The target is ribonuclease P protein component 2 from unclassified Diapherotrites: MNQKKSMNPIPLSLRDKKRYLVFELISEQTLFERDVSFDLKNLLLKLFGELGLSKMNYQFIGFDEKSRKGILKCRHTAVEDLKAGILLLKEVNGVKILPRTLKTSGTVKKAKTFL

The starting binder is a nanobody, numbered sequentially along its chain: EVQLVESGGGLVQAGDSLRLSCTASGRTLRLLGMAWFRQAPGKEREFVSVIDFETGITDYADSVRGRFSISADSAKNTVYLQMNSLKPEDTAVYYCAVPASRYDPKTGTSTARVHWGQGTQVTVSS

Computed backbone of the complex, before any changes:
């Protein structure tokens, strides 16, 4: 008997679902994945704290240095918080950038089609 | 050095509206956006709304979407938060935030920083 299923007021589709957020960093200079990952995490920690970021299930998936597009993973409930953090990213390793959020998907496979 | 001053908070009843302002002063390298956060007693700080000055893109937490509206007057370095249909659950100190960077001459690197205002109290009674 699975009481969690029958007693749960929140549909499973809304609980613990993953989302993959595709973002872009517009810049005239080369951006390195390790710098993007480090600076983005530090900004998110400053905005949301360690507990807040943990509750997002935040994960940096990758950043394509040629296209300057990357993928972040989070809970579906944290997508808007993560977008806010991306929009507030002003530079990476001293290089000015213009951040954009491009797409959100339920799978990493679909997110990679936008790179 | 960036200074942020929030204003417009107060005590209101459920269903009322308030308009918050956040004004940035001091030197800014490039003001690309501002965000509103809020913190209720005993709770963690949570995101409310964000605006990107260059694109005009805005976003909202789900709990306020459709009730709150963010806007900017970039000439005055001021961001507004129009809060309509207020609920007791909106009771919090509201903070504005601006991202910045801090150069560390010892490491030759820059690190992300966030400047926070002092906050303005919003209390919504039922």
């Amino acid at each position: 008997m699975n009481q969690k299923k029958s007693m749960n007021p929140i549909p499973l589709s809304l609980r613990d679902k993953k989302r993959y957020l595709v973002f872009e960093l517009i810049s005239e200079q080369t951006l390195f994945e390790r710098d993007v990952s480090f600076d983005l995490k530090n900004l998110l920690l400053k905005l949301f704290g360690e507990l807040g970021l943990s509750k997002m299930n935040y994960q940096f998936i990758g950043f394509d240095e040629k296209s300057r597009k990357g993928i972040l993973k989070c809970r579906h409930t944290a997508v808007e918080d993560l977008k806010a953090g991306i929009l507030l990213l002003k530079e990476v390793n001293g290089v000015k950038i213009l951040p954009r959020t491009l797409k959100t998907s339920g799978t990493v496979k679909k997110a990679k089609t936008f790179l | 050095e960036v200074q942020l001053v929030e204003s417009g908070g107060g005590l209101v009843q459920a269903g009322d509206s308030l308009r918050l302002s956040c004004t940035a002063s001091g030197r800014t390298l490039r003001l690309l956006g501002m965000a509103w956060f809020r913190q209720a007693p005993g709770k963690e700080r949570e995101f409310v709304s964000v605006i990107d000055f260059e694109t005009g893109i805005t976003d909202y937490a789900d709990s306020v979407r459709g009730r709150f509206s963010i806007s900017a007057d970039s000439a005055k370095n001021t961001v507004y938060l129009q809060m309509n249909s207020l609920k007791p659950e909106d009771t919090a100190v509201y903070y504005c935030a601006v991202p910045a960077s801090r150069y560390d001459p010892k490491t030759g690197t820059s690190t992300a920083r966030v400047h926070w205002g002092q906050g303005t109290q919003v209390t919504v009674s039922s």

All structures and binding effects described here are computed predictions, and none comes from an experiment.

## Tryptophan at 114

What does V114W do in the binder's CDR3? It is predicted to be very harmful. V114 rests against the target's K46 and L47, whereas the mutant cannot be placed on the target with confidence. The likely reason is that a bulky indole needs more room than this helical surface allows. The starting design remains the parent sequence.

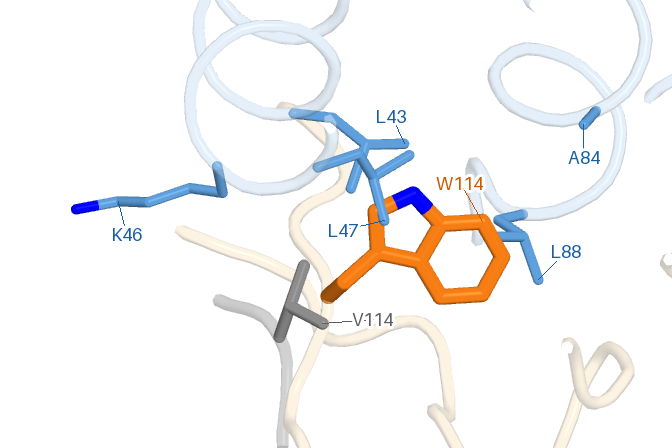
V114W is overlaid on the parent's pose near target L43, K46, L47, A84 and L88, with the old side chain gray, the new one orange and the target blue. Each close-up shows one of several predicted models, with close polar atoms joined by dashes; the text follows the consensus of the predictions, so the two can differ.

## Isoleucine at 107

How does T107I, also in CDR3, fare? It is expected to reduce affinity sharply, and is dropped. T107 has no lasting contact with the target, yet replacing it leaves the binding mode uncertain. The contacts do not explain this, although losing a hydroxyl could alter the loop's shape.

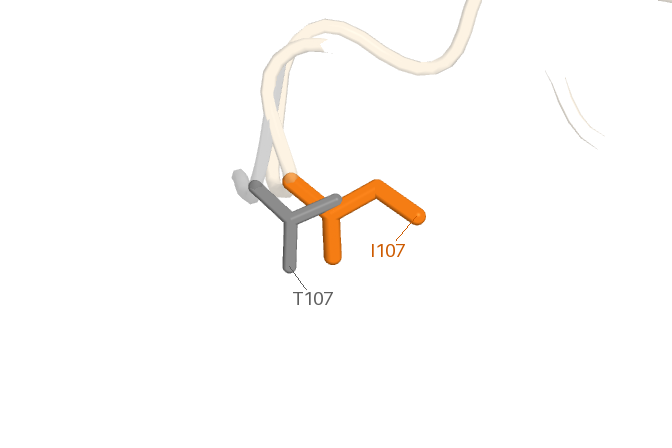
T107I is shown with no target residue near enough to draw.

## Arginine at 109

What happens with T109R in the same loop? The mutation is predicted to be very helpful. T109 only grazes the target's N93. Arginine forms salt bridges with target D35 and D39, lies against F38 and N93, and hydrogen bonds to N93, while the binder's T111 also comes to meet F38. A long, positive side chain seems well suited to an acidic patch that threonine cannot reach. This mutant becomes the parent sequence.

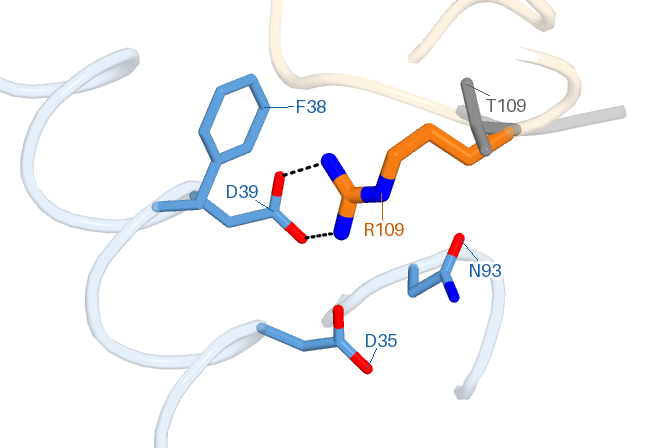
T109R is shown with target D35, F38, D39 and N93.

## Positions 54 and 99

What follows from E54S/P99G, in CDR2 and CDR3? The pair is expected to reduce affinity greatly. In the parent sequence, E54 forms a salt bridge with target K96 and P99 sits against target L88; the mutant has no reliable placement. Serine gives up the charge, while glycine gives up both nonpolar surface and backbone rigidity. Either could be responsible, and neither is kept.

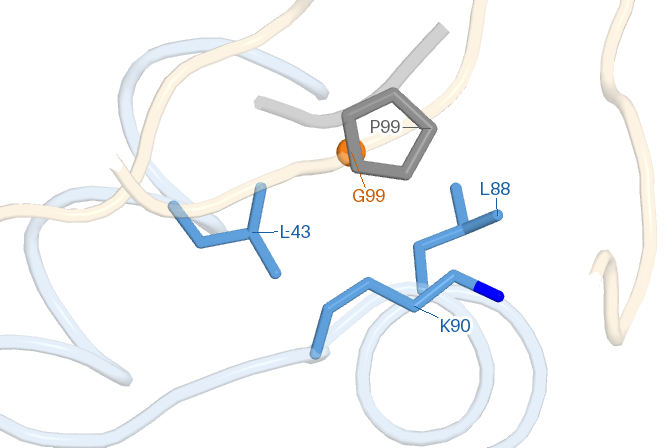
P99G is shown with target L43, L88 and K90.

## Positions 54 and 110

And E54D/S110R? This combination is predicted to be harmless, with no clear gain. The shorter acid at 54 switches its salt bridge from target K96 to K90. In CDR3, S110 only brushes target D39, N93 and G94, whereas arginine pairs with E91 and leans on G94. An extra salt bridge need not pay off, perhaps because exposed charges are already well served by water. The parent sequence stays.

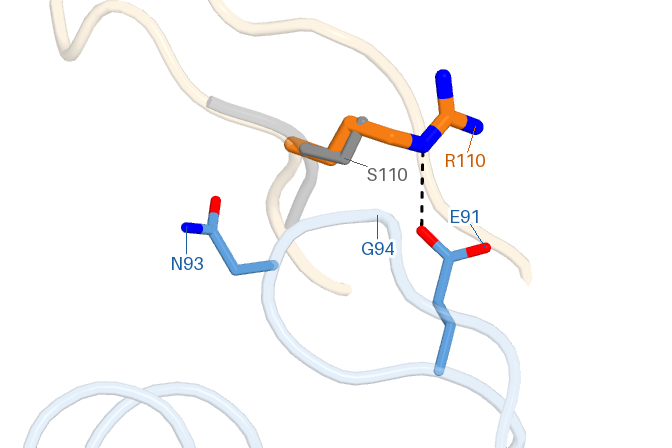
S110R is shown with target E91, N93 and G94.

## Aspartate at 101

What is the effect of S101D in CDR3? A large loss of affinity is expected. S101 touches and hydrogen bonds to the target's E91, and with aspartate no dependable complex emerges. Replacing a hydroxyl with a carboxylate beside another carboxylate probably turns attraction into repulsion. Serine is retained.

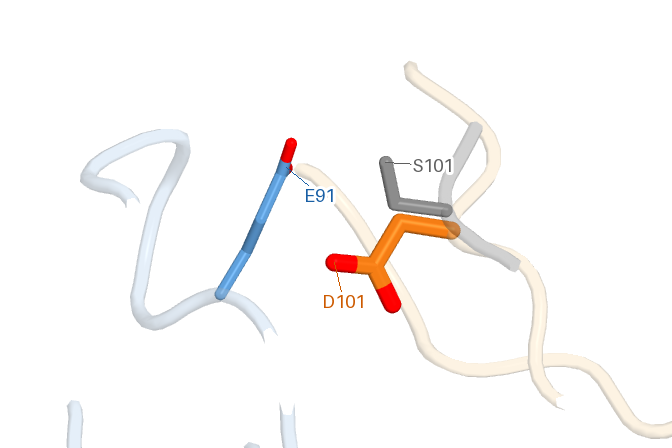
S101D is shown with target E91.

## Positions 50 and 110

How does the binder respond to V50I/S110V, in CDR2 and CDR3? The mutant is predicted to be very harmful to binding and is set aside. V50 meets target A84, L87 and L88, but isoleucine keeps only the leucines. Valine at 110 rests on target G94, where serine made only glancing contact.

The binder's framework gains contacts with target K55, D81 and L88. Meanwhile, binder L32 loses its backbone hydrogen bond to K90, I57 leaves L87, and T111 leaves F38. This suggests a shift that trades loop contacts for framework ones, though neither mutation can be singled out.

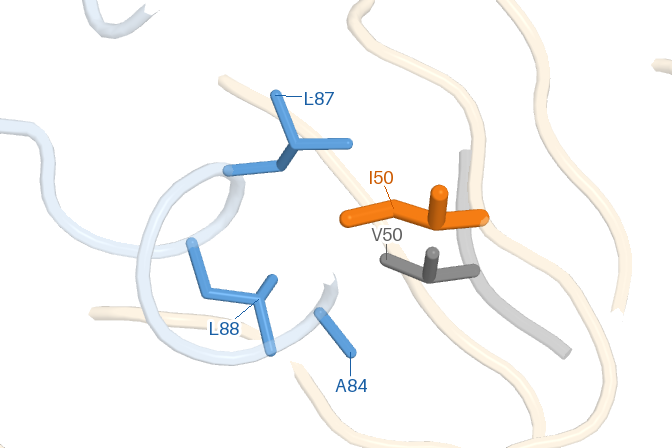
V50I is shown with target A84, L87 and L88.

## Leucine at 114

Where does V114L lead? It is expected to reduce affinity severely. Valine's contacts with target K46 and L47 give way to an uncertain binding mode. Since both leucine and tryptophan fare badly, the position seems to need valine's compact, beta-branched shape as well as its nonpolar character. V114 stays.

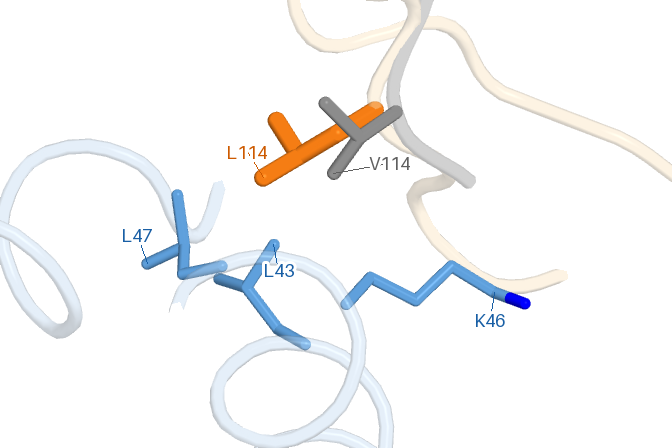
V114L is shown with target L43, K46 and L47.

## Positions 99 and 110

What about P99I/S110I, both in CDR3? Together they are predicted to be harmful. Isoleucine at 99 still reaches target L88, as proline does, but isoleucine at 110 has no steady partner where serine skimmed target D39, N93 and G94. The binder also sits differently on the target, so one preserved contact does not mean a preserved interface. Both mutations are discarded.

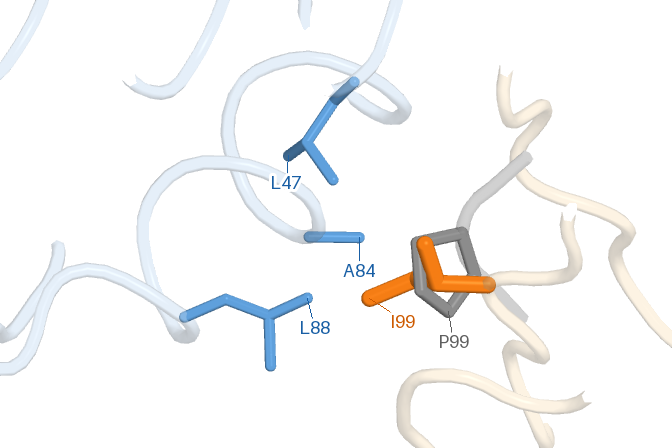
P99I is shown with target L47, A84 and L88, with the old binder overlaid on the new pose.

## Positions 32 and 107

What comes of L32R/T107I, in CDR1 and CDR3? The pair is expected to enhance affinity. Arginine keeps leucine's contact and backbone hydrogen bond with target K90, adds hydrogen bonds to the backbone of K90 and I97, and lies along K96. Backbone carbonyls can accept hydrogen bonds from arginine even amid lysines. I107 now meets target F38, where threonine had no stable contact. In exchange, binder E54 loses its salt bridge to K96, and binder F47 parts from D81.

T107I alone was predicted to be very harmful in the starting design, so its effect may depend on R109 or R32. The credit cannot be divided, and both mutations enter the parent sequence.

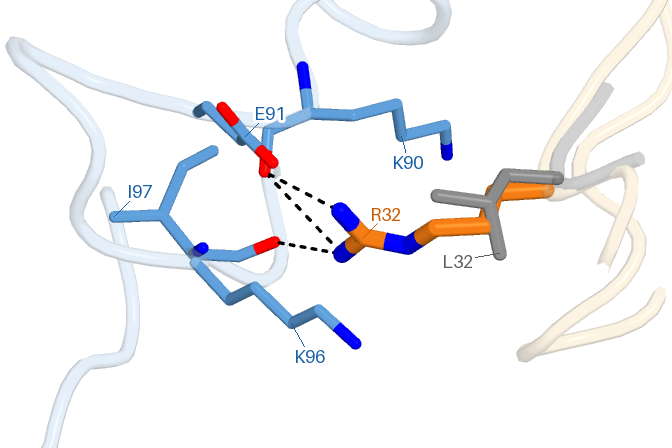
L32R is shown with target K90, E91, K96 and I97.

## Positions 107 and 109

What does I107T/R109P do to CDR3? It is predicted to be very harmful. I107 loses target F38 on reverting to threonine, and proline keeps none of arginine's contacts with target D35, F38, D39 and N93. Framework R45 gains a hydrogen bond to the backbone of target L47, apparently poor compensation for releasing this patch. The parent sequence is unchanged.

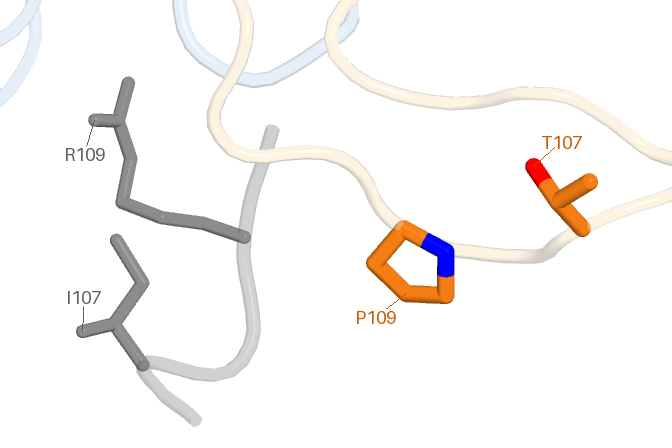
I107T/R109P is shown with the old binder overlaid on the new pose and no target residue near enough to draw.

## Asparagine at 52

How does D52N in CDR2 compare? It is predicted to be harmless. Aspartate's salt bridge with target K90 is replaced by a hydrogen bond from asparagine to the backbone of target L87. Binder R32 and R109 also lose hydrogen bonds, to K90 and N93 respectively. The charge at 52 seems dispensable when a similar polar group stands in, but with no gain, D52 stays.

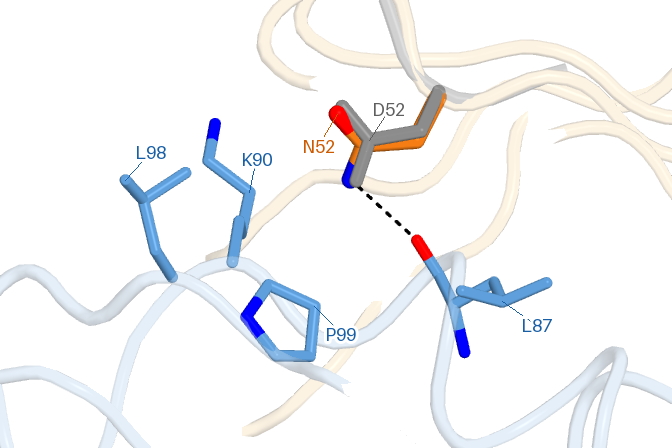
D52N is shown with target L87, K90, L98 and P99.

## Methionine at 35

What changes with A35M in the binder's CDR1? Affinity is expected to stay about the same. Alanine touches only target L88, while flexible methionine also reaches target L47 and A84. The binder's F47 loses contact with target F48, however, so the added bulk may merely redistribute the packing. The mutation is not carried forward.

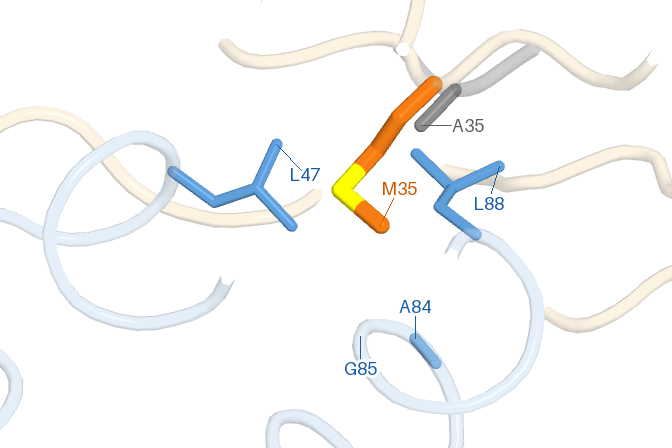
A35M is shown with target L47, A84, G85 and L88.

## Positions 35 and 52

And what of A35P/D52F, in the binder's CDR1 and CDR2? This mutant is expected to reduce affinity drastically. The parent sequence has A35 against target L88 and D52 paired with target K90, while the mutant finds no convincing position. Proline may disturb the strand that carries it, or phenylalanine may crowd a polar site. The two cannot be separated, and neither is adopted.

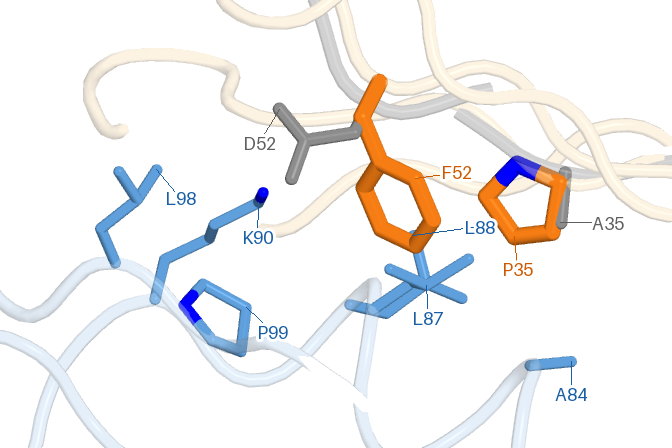
A35P/D52F is overlaid on the parent's pose near target A84, L87, L88, K90, L98 and P99.

## Positions 50 and 109

How does V50I/R109S turn out? It is predicted to be very harmful and is not kept. V50 had contacted target A84, L87 and L88, and R109 the patch around D35 and D39; the mutant's placement is too uncertain to assign contacts. Serine lacks arginine's reach and charge, a plausible cause. V50I also appeared in an earlier unfavorable pair, but never alone, so its share is unknown.

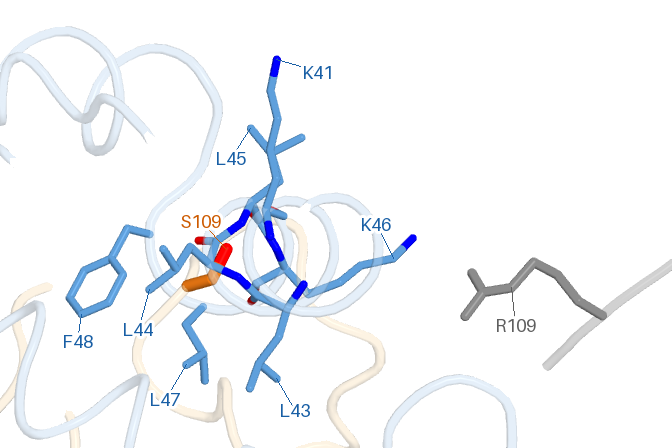
R109S is overlaid on the parent's pose, with target K41, L43, L44, L45, K46, L47 and F48 drawn.

## Isoleucine at 109

What does R109I do by itself? It is expected to reduce affinity. Arginine's salt bridges to target D35 and D39 disappear, and isoleucine only grazes F38 and N93. Binder R45 gains hydrogen bonds to the backbone of target K46 and L47, and binder F47 regains D81, without making up the difference. Nonpolar bulk appears to be no substitute for a long cation, so R109 stays.

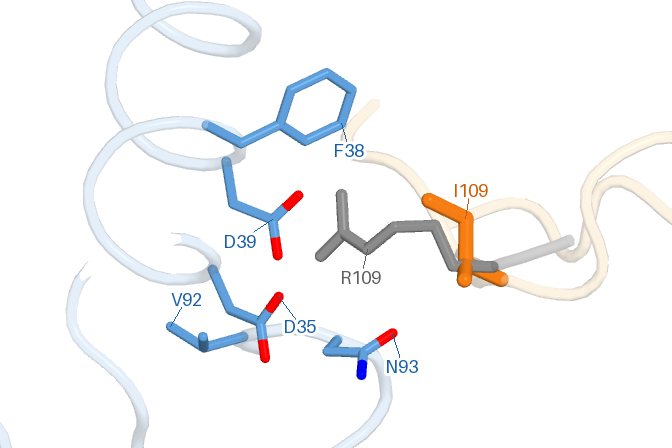
R109I is shown with target D35, F38, D39, V92 and N93.

## Lysine at 111

What is the result of T111K in CDR3? It is predicted to be harmless. Lysine preserves threonine's contact with target F38 and extends to N42, but forms no salt bridge with nearby D39. Positive charge seems to help here only when it is placed to pair with an acid. The parent sequence keeps T111.

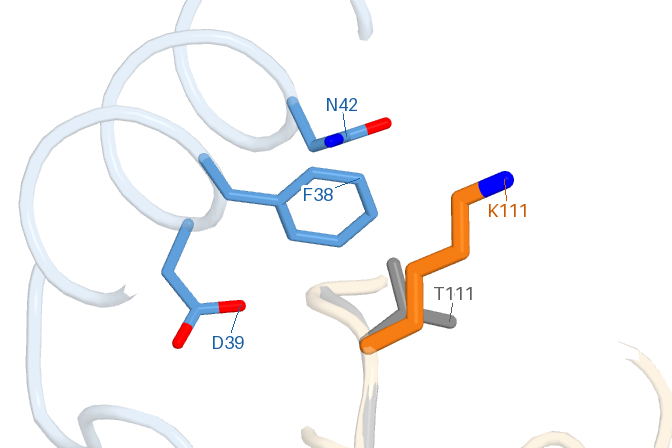
T111K is shown with target F38, D39 and N42.

## Valine at 109

What happens with R109V? A steep drop in affinity is expected. Of arginine's contacts with target D35, F38, D39 and N93, only a faint touch on N93 survives, and binder I107 also loses F38. This suggests that R109 helps hold its neighbors against the target, which may explain why valine costs more than isoleucine, where I107 keeps its contact. The mutant is dropped.

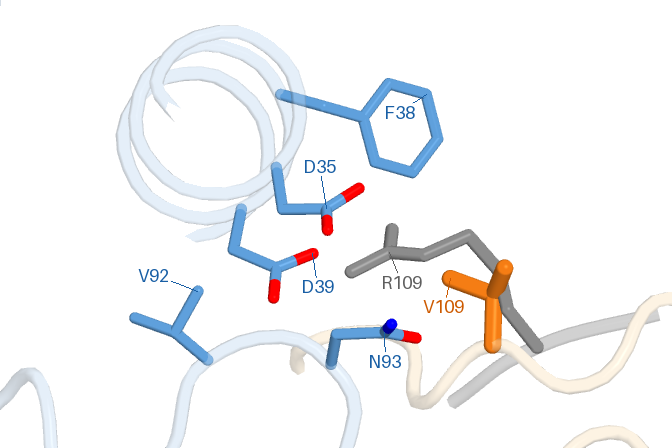
R109V is shown with target D35, F38, D39, V92 and N93.

## The overall best design

The best design carries L32R/T107I/T109R. Its interface is modelled with confidence, and it is predicted to bind far better than the starting nanobody: EVQLVESGGGLVQAGDSLRLSCTASGRTLRLRGMAWFRQAPGKEREFVSVIDFETGITDYADSVRGRFSISADSAKNTVYLQMNSLKPEDTAVYYCAVPASRYDPKIGRSTARVHWGQGTQVTVSS

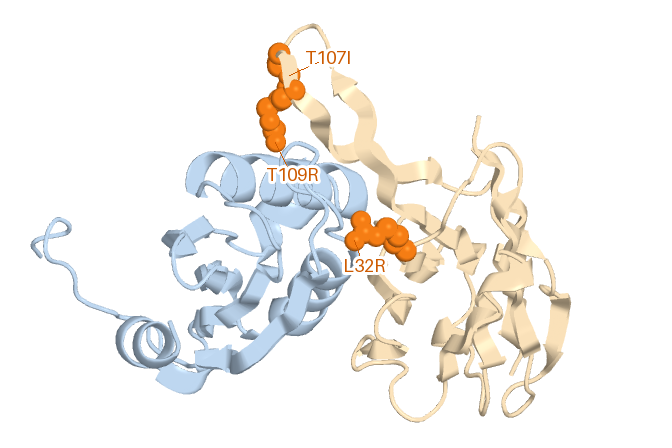
The whole final complex is shown with the target pale blue, the binder pale orange and the side chains that differ from the start as orange spheres.

## What this target wants

The predictions most clearly favor arginine at binder position 109, spanning target D35 and D39 and meeting F38 and N93. They also favor R32 and I107 as a pair, with the arginine bonding to the backbone of target K90 and I97 and the isoleucine resting on F38.

The nonpolar center of the modelled interface is target L47, F48, A84, L87 and L88, covered by binder A35, F37, F47, V50, I57, P99, V114 and W116. Compact valine is preferred at 114, and a small neutral hydrogen bond donor at 101, facing target E91. Around the edge, binder E44, D52 and R65 pair with target K55, K90 and E80, though neutral asparagine serves about as well at 52.

The predictions argue against larger side chains at 114, an acid at 101, and short or uncharged residues at 109. V50I, A35P, D52F, replacements of P99 and branched nonpolar residues at 110 call for caution, although they appear only in pairs. Added contacts, as with A35M or T111K, are not enough on their own to raise predicted affinity.